Q: The target is a CxxH/CxxC protein from Brevibacillus: MKNEDAKERTLRIQGKDVELQAGFPVVVSCMEDVEVAIDEYVDQYETAPDTFRRADVEDETVPHVCGECGGTGEIVLLKEKGM

The starting binder is an antibody Fv: VH: QVQLVQSGAEVKKPGASVKVSCKASGYIFFTGSMHWVRQAPGQGLEWMGRIVDSWGIAKYAPRLQDRVTMTRDTSTSTVYMELSSLRSEDTAVYYCARFSENDELYWGQGTTVTVSS VL: DVVMTQSPLSLPVTLGQPASISCKSSQSLLDEVGVSYLNWFQQRPGQSPRRLIYEASNRDSGVPDRFSGSGSGTDFTLKISRVEAEDVGVYYCMQNYDSRLTFGQGTRLEIK

Backbone model:
């Protein structure tokens, strides 16, 4: 499955602009499924994701539900551009 | 888009087991979970459990955990729900359901299981 | 477990008139940023359920604007501003606050 080709995405997290690496998705997980979600990210993208609390992400286009089970989205997995 | 196609209707006797399949197609990565929900005739919807697609780890409703088993075949993108020690009250339509990449909840067409003497 | 309680369970409505369905949860469905994890589904006769509303008040894609959801925390309402013949069916609320998909008992909407 191809990643969305939308160019340069920036999220506001805890008042800081976080620029996303193209080709790496934004994934949302609940606490129950977070370890599975991280393992899946590593398997598919061959890198550990950066993690943030969903409550600290100030962008409503990021889902509020867990991509694994559809429950409460608590952790956001992404890859910050650069570092 | 996600499409979920379930196996056909089943008629079973009390005490038997039934295994229902749900084949997924569309924009399904190895991420996500398949939920199973059933609906007895004239009744509401009852969540039975869910299985993680990639690792096959399942969580079941406490009421059913002694009798339900969920498994996955990743090579065919198919999940299975098996319910053992069937009783007449297990007569229901059984649905698989999952969230799409757009956070919509997609449902299979349903599988009717009838448990009768 | 979260218990979802709907009322009424049966709702006969005259075509063109409004309809209102209540759903209460036994626990708050509200997260720390103000999102309520409450959904409304419509099940037409012989069909699988279809989502109408998510996060208490957001209409799903393709859902007519005569459907609206409101409420927060534990008390939620689905409203149909003017009932049409195609609205016949059973309506369910469902919570997805935890890892389970807990449904209300359903409200059967019929044209009288």
């Amino acid at each position: 499955m191809k990643n969305e080709d939308a160019k340069e995405r920036t999220l506001r997290i805890q008042g800081k602009d976080v620029e996303l690496q193209a080709g790496f998705p934004v994934v949302v997980s609940c606490m129950e499924d977070v370890e599975v979600a991280i393992d899946e990210y590593v398997d598919q993208y061959e890198t550990a994701p950066d993690t943030f609390r969903r409550a600290d992400v100030e962008d409503e286009t990021v889902p509020h539900v867990c991509g694994e089970c559809g429950g409460t989205g608590e952790i956001v997995l992404l890859k910050e551009k650069g570092m | 888009q996600v499409q979920l196609v379930q196996s056909g209707a089943e008629v079973k006797k009390p005490g038997a087991s039934v295994k229902v399949s749900c084949k997924a197609s569309g924009y399904i990565f190895f991420t996500g979970s398949m939920h199973w929900v059933r609906q007895a005739p004239g009744q509401g919807l009852e969540w039975m459990g869910r299985i993680v697609d990639s690792w096959g780890i399942a969580k079941y409703a406490p009421r059913l955990q002694d009798r339900v088993t969920m498994t996955r075949d990743t090579s065919t993108s198919t999940v299975y729900m098996e319910l053992s020690s069937l009783r007449s009250e297990d007569t229901a339509v059984y649905y698989c359901a999952r969230f799409s990449e757009n956070d919509e909840l997609y449902w299979g067409q349903g599988t009717t299981v009838t448990v009768s003497s | 477990d979260v218990v979802m309680t709907q009322s009424p369970l049966s709702l006969p409505v005259t075509l063109g008139q409004p309809a209102s369905i209540s759903c209460k949860s036994s626990q708050s469905l509200l997260d720390e940023v103000g999102v309520s994890y409450l959904n409304w589904f419509q099940q037409r006769p012989g069909q699988s359920p279809r989502r109408l509303i998510y996060e208490a008040s957001n209409r799903d894609s393709g859902v007519p604007d005569r459907f609206s959801g409101s409420g927060s925390g534990t008390d939620f309402t689905l409203k149909i501003s003017r009932v049409e013949a195609e609205d016949v069916g059973v309506y369910y609320c469902m919570q997805n606050y935890d890892s389970r998909l807990t449904f209300g008992q359903g409200t059967r909407l019929e044209i009288k």

Where do they meet?

A: With each chain numbered sequentially, the heavy chain covers a target helix around Glu40, and both chains grip the target loop from His64 to Thr72. Salt bridges reach target Glu32, Asp33 and Arg53. All structures and outcomes here come from computed predictions, not measurements.

Q: What does heavy-chain D103N do in the first round?

A: It gives a predicted gain and becomes the parent, the design that later substitutions build on. Both Asp and Asn pack against target Val65 from CDR-H3, so the benefit may come from removing charge beside a nonpolar side chain. Elsewhere, heavy-chain Arg50 gains contact with target Cys69, while the losses include a backbone hydrogen bond between light-chain Tyr97 and target Thr72.

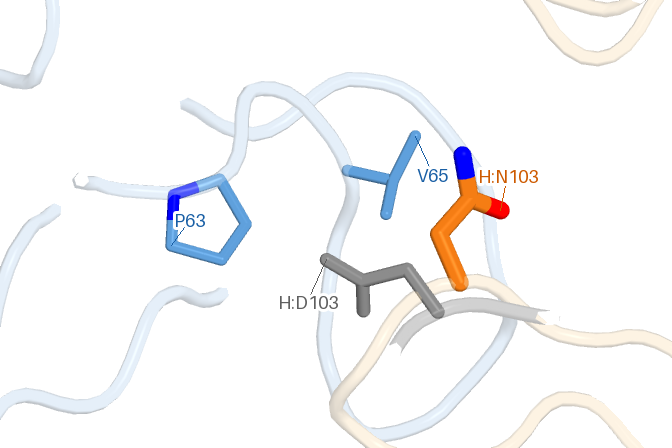
Heavy-chain D103N, with the old side chain gray, the new one orange, and target Pro63 and Val65 blue. Dashes in these pictures mark polar contacts in a single prediction; the text counts only contacts that most of the models share.

Q: And light-chain E55N, in CDR-L2?

A: Predicted binding is sharply reduced, so Glu55 stays. It rests against target His64, whereas the Asn variant cannot be placed reliably on the target. The longer, acidic side chain may suit the histidine ring, though there are no dependable new contacts to compare.

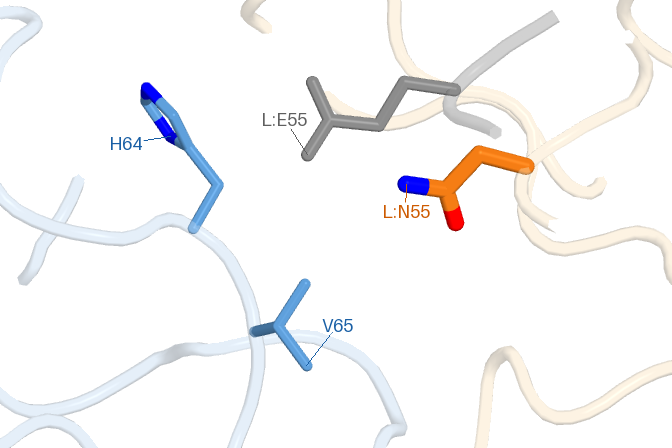
Light-chain E55N beside target His64 and Val65.

Q: How does heavy-chain T31S fare?

A: It is predicted to be neutral and is not kept. In CDR-H1, Thr31 packs against target Glu40, while Ser only grazes target Glu40 and Glu68. The packing supplied by threonine's methyl group apparently matters little.

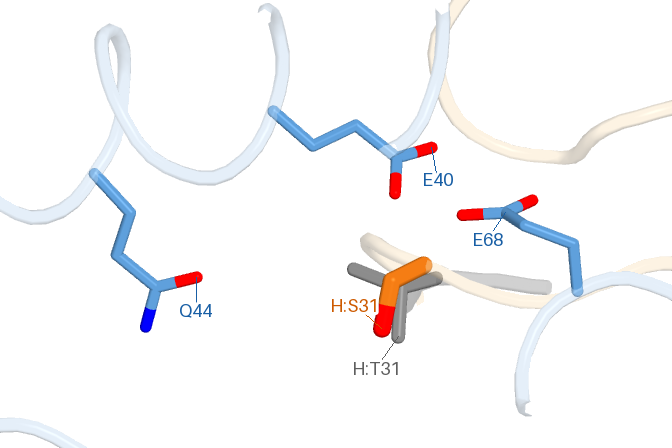
Heavy-chain T31S with target Glu40, Gln44 and Glu68.

Q: What about light-chain Y37M, in CDR-L1?

A: This is a large predicted gain, and it is carried forward. Tyr37 lies against target His64, Val65 and Thr72 and hydrogen-bonds to the His64 backbone. Met keeps only the His64 and Thr72 packing, but light-chain Tyr97 recovers its backbone bond with target Thr72. A slimmer, flexible, uncharged side chain may let the target loop settle more closely against CDR-L3.

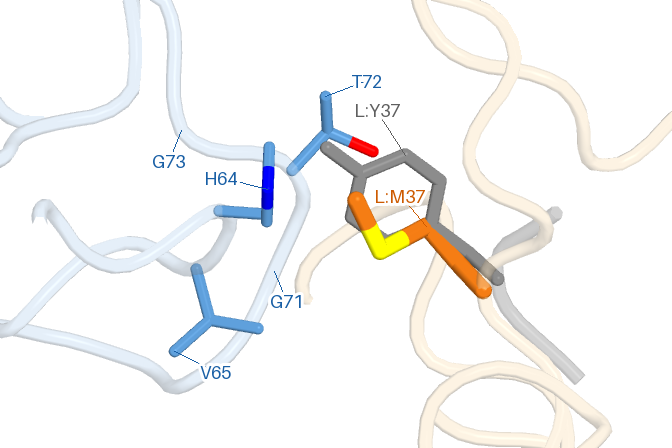
Light-chain Y37M among target His64, Val65 and Thr72.

Q: What comes of heavy-chain D53G?

A: Predicted binding is essentially unchanged, and the parent stands. Asp53 in CDR-H2 has no consistent target contact. Gly just brushes target Glu68, and neighbouring heavy-chain Ser54 adds a backbone hydrogen bond to target Glu40, without evident benefit.

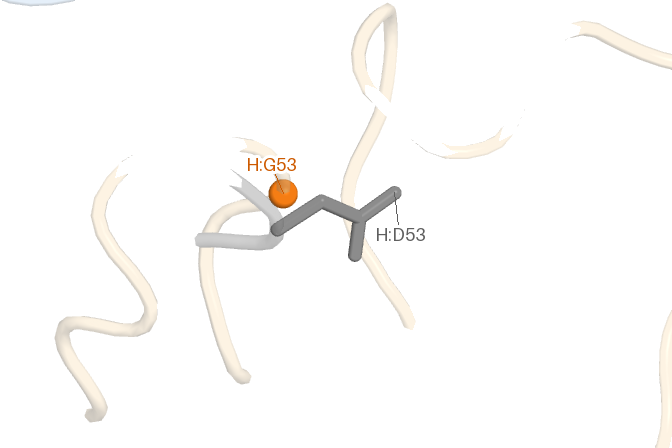
Heavy-chain D53G, with no target residue near enough to draw.

Q: And heavy-chain F99M, in CDR-H3?

A: The variant is a poorer predicted binder, so Phe99 remains. Its ring covers target Cys69 and Gly70, while Met reaches only Gly70. Heavy-chain Arg50 also loses its salt bridge to target Glu32, and heavy-chain Trp55 loses packing with target Glu35 and a hydrogen bond to target Asp39. A broad, flat ring probably fits this stretch of loop better than a flexible chain.

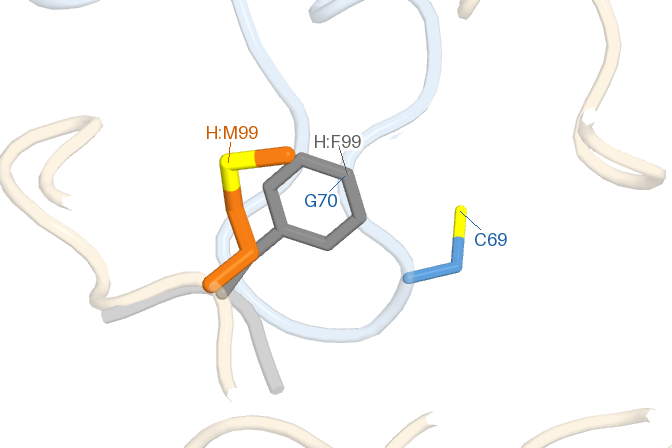
Heavy-chain F99M beside target Cys69 and Gly70.

Q: What happens with light-chain N96D?

A: It is predicted to be strongly deleterious and is dropped. Asn96 in CDR-L3 hydrogen-bonds to the backbone of target Gly70 and pairs backbone to backbone with target Thr72. With Asp, no trustworthy binding arrangement emerges. Asp has nearly the same shape but lacks the amide donor, so it plausibly leaves a negative charge facing a backbone carbonyl.

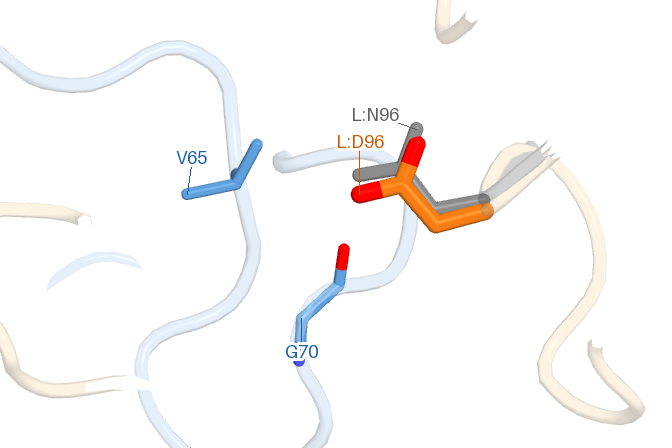
Light-chain N96D laid onto the parent's pose, with target Val65 and Gly70.

Q: How does light-chain M37R compare with the parent?

A: It brings a large predicted loss, and Met37 is retained. Met nestles against target His64 and Thr72, whereas the Arg variant's placement is uncertain. Arg is flexible too, so flexibility alone seems insufficient. Its length and positive charge may be hard to accommodate against this loop.

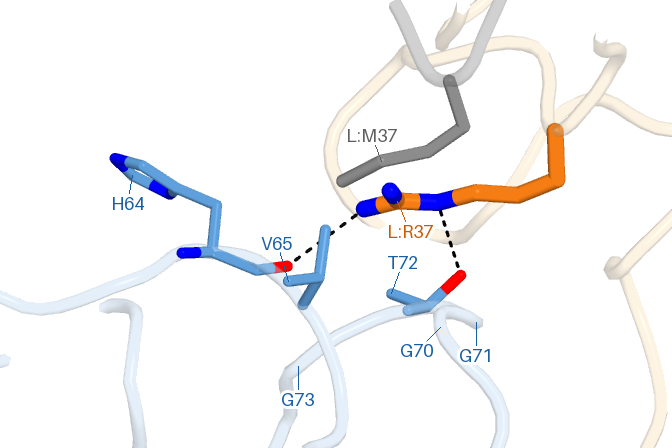
Light-chain M37R among target His64, Val65, Gly70 and Thr72.

Q: What about heavy-chain S54K, in CDR-H2?

A: There is no clear predicted change, so Ser54 stays. Ser touches and hydrogen-bonds to target Glu40, while Lys reaches along the helix to form a salt bridge with target Asp43. Heavy-chain Ser33 gains a hydrogen bond to target Glu68, but heavy-chain Trp55 loses its bond to target Asp39 and its contact with target Glu35. These exchanges may cancel out.

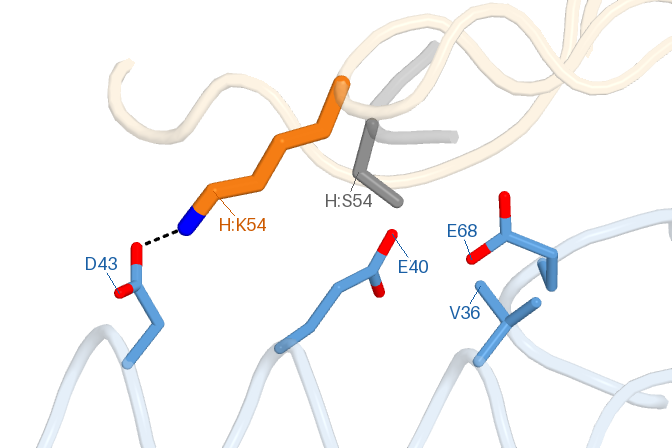
Heavy-chain S54K with target Val36, Glu40, Asp43 and Glu68.

Q: And heavy-chain G32Y?

A: Predicted binding is reduced, and the substitution is set aside. In the parent, Gly32 of CDR-H1 lightly touches target Glu40, Gly67 and Glu68. Tyr packs against Gly67, while the hydrogen bond from heavy-chain Trp55 to target Asp39 disappears. The bulky ring may shift the heavy-chain loops enough to outweigh its own contact.

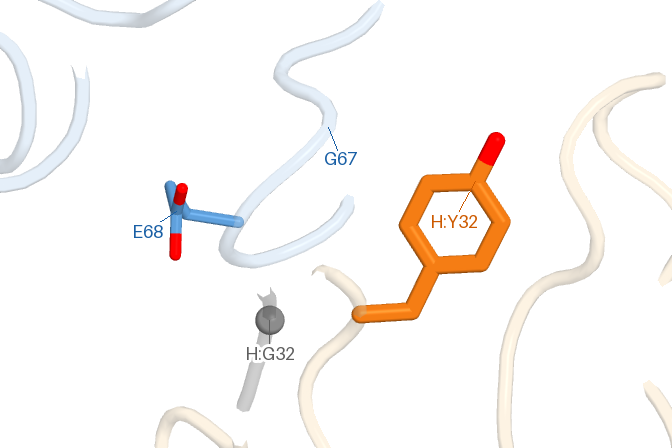
Heavy-chain G32Y beside target Gly67 and Glu68.

Q: What does the round with light-chain V35Y show?

A: The substitution is predicted to be neutral, so Val35 remains in CDR-L1. Both residues contact target His64, and Tyr adds packing and a hydrogen bond with target Glu60. However, light-chain Glu55 loses its contact with His64, which may offset the additions.

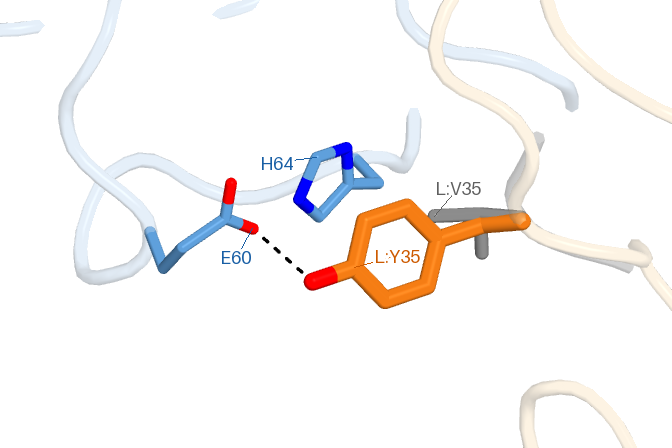
Light-chain V35Y with target Glu60 and His64.

Q: How does heavy-chain W55D fare?

A: Predicted binding is improved, making this the new parent. Trp55 in CDR-H2 lies across target Glu35, Val36 and Asp39 and hydrogen-bonds to Asp39, whereas Asp merely skims Val36. The contacts do not explain the gain, especially with an acid arriving near other acids. Perhaps the large ring carries a cost in fit that a small residue avoids.

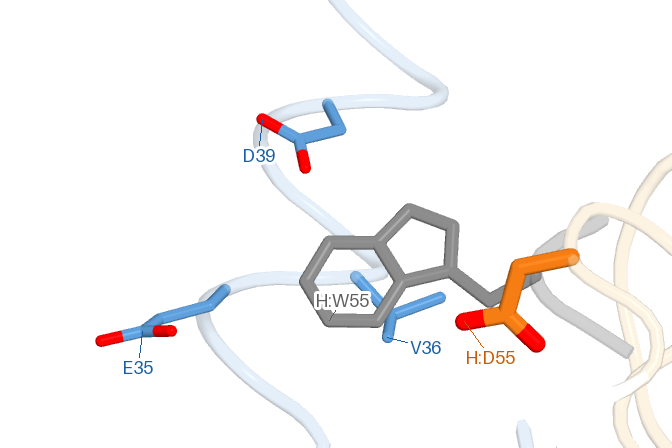
Heavy-chain W55D near target Glu35, Val36 and Asp39.

Q: And heavy-chain I28L, in CDR-H1?

A: It leaves predicted binding about the same and is not adopted. Neither side chain engages the target consistently, which probably explains the indifference. Nearby, heavy-chain Phe30 loses contact with target Asp43 at no apparent cost.

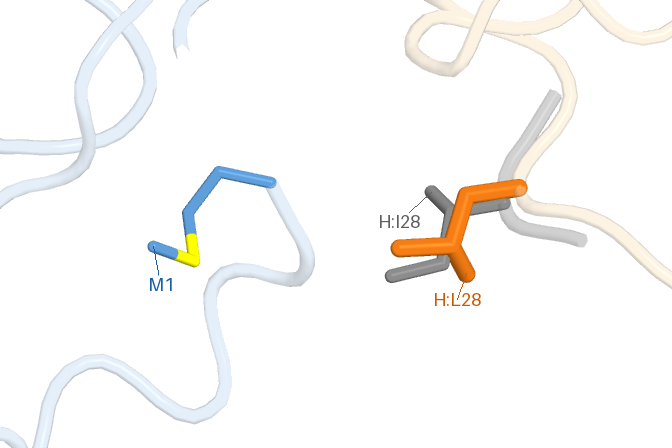
Heavy-chain I28L with target Met1.

Q: What follows from light-chain E32F?

A: The result is a much poorer predicted binder, so the parent is kept. This CDR-L1 glutamate forms a salt bridge with target Arg53 and rests against target Ala55. The Phe variant has no reliably modelled position on the target. Replacing the charge partner of Arg53 with a bulky nonpolar ring is a likely cause.

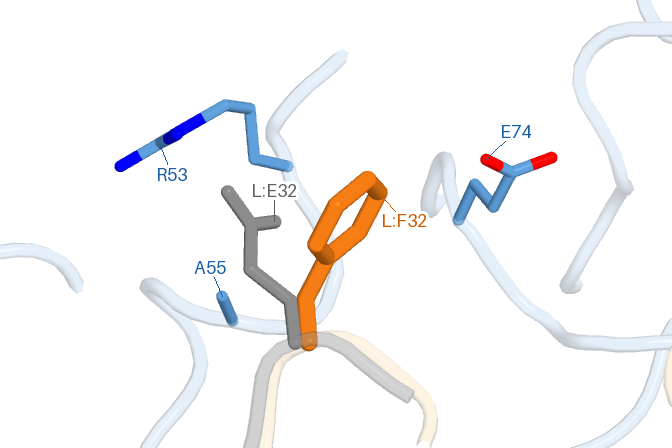
Light-chain E32F laid onto the parent's pose, with target Arg53, Ala55 and Glu74.

Q: What about heavy-chain K59N?

A: It gives neither a clear predicted gain nor a loss, and Lys59 stays in CDR-H2. Lys packs against target Glu32 and forms a salt bridge with it, while Asn hardly reaches it. Heavy-chain Ser33 gains a hydrogen bond to target Glu68, and heavy-chain Arg50 loses contact with target Cys69. The lysine's bridge may be dispensable because Arg50 also pairs with that glutamate.

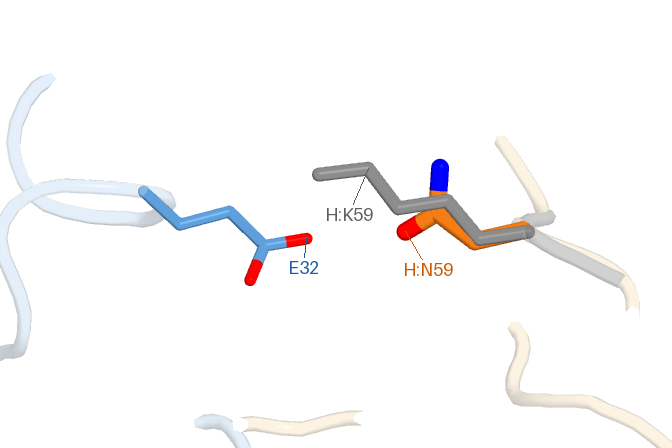
Heavy-chain K59N beside target Glu32.

Q: Which design ranks highest overall?

A: The one carrying heavy-chain D103N and W55D with light-chain Y37M. It is a far better predicted binder than the start, and its interface is modelled with confidence.

Its sequence is: VH: QVQLVQSGAEVKKPGASVKVSCKASGYIFFTGSMHWVRQAPGQGLEWMGRIVDSDGIAKYAPRLQDRVTMTRDTSTSTVYMELSSLRSEDTAVYYCARFSENNELYWGQGTTVTVSS VL: DVVMTQSPLSLPVTLGQPASISCKSSQSLLDEVGVSMLNWFQQRPGQSPRRLIYEASNRDSGVPDRFSGSGSGTDFTLKISRVEAEDVGVYYCMQNYDSRLTFGQGTRLEIK

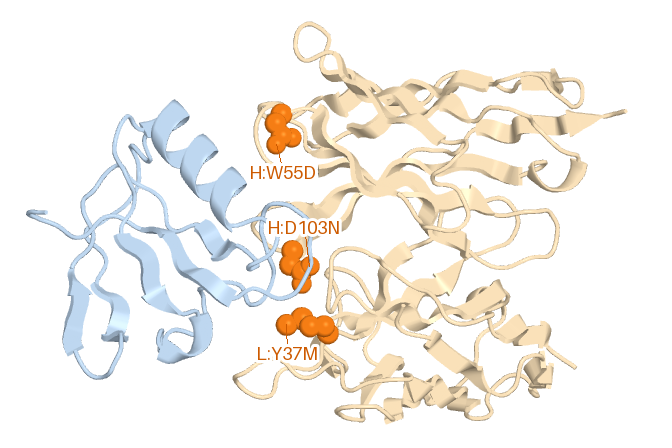
The whole final complex, with the target pale blue, the binder pale orange and the side chains that differ from the start as orange spheres.

Q: What does this target want from a binder?

A: The predictions favor a close, largely uncharged fit along the backbone of the target's His64 to Thr72 loop. Heavy-chain Gly32, Ser33 and His35 hydrogen-bond to target Glu68 and Cys69, while light-chain Asn96 and Tyr97 hold target Gly70 and Thr72. Around them, the preferred side chains are an aromatic ring at heavy-chain 99, a neutral amide at heavy-chain 103 and a flexible, nonpolar Met at light-chain 37.

Charge appears useful in particular places: light-chain Glu32 against target Arg53, light-chain Glu55 beside target His64, and heavy-chain Arg50, itself never varied, against target Glu32 and Asp33. Along the helix, heavy-chain Phe30, Thr31 and Ser54 meet target Glu40, and a small Asp is favored over Trp at heavy-chain 55.

The predictions argue against Arg at light-chain 37, Asp at light-chain 96, bulk at heavy-chain 32, and giving up either of those light-chain glutamates. Extra contacts alone, as with Tyr at light-chain 35, do not ensure better predicted binding.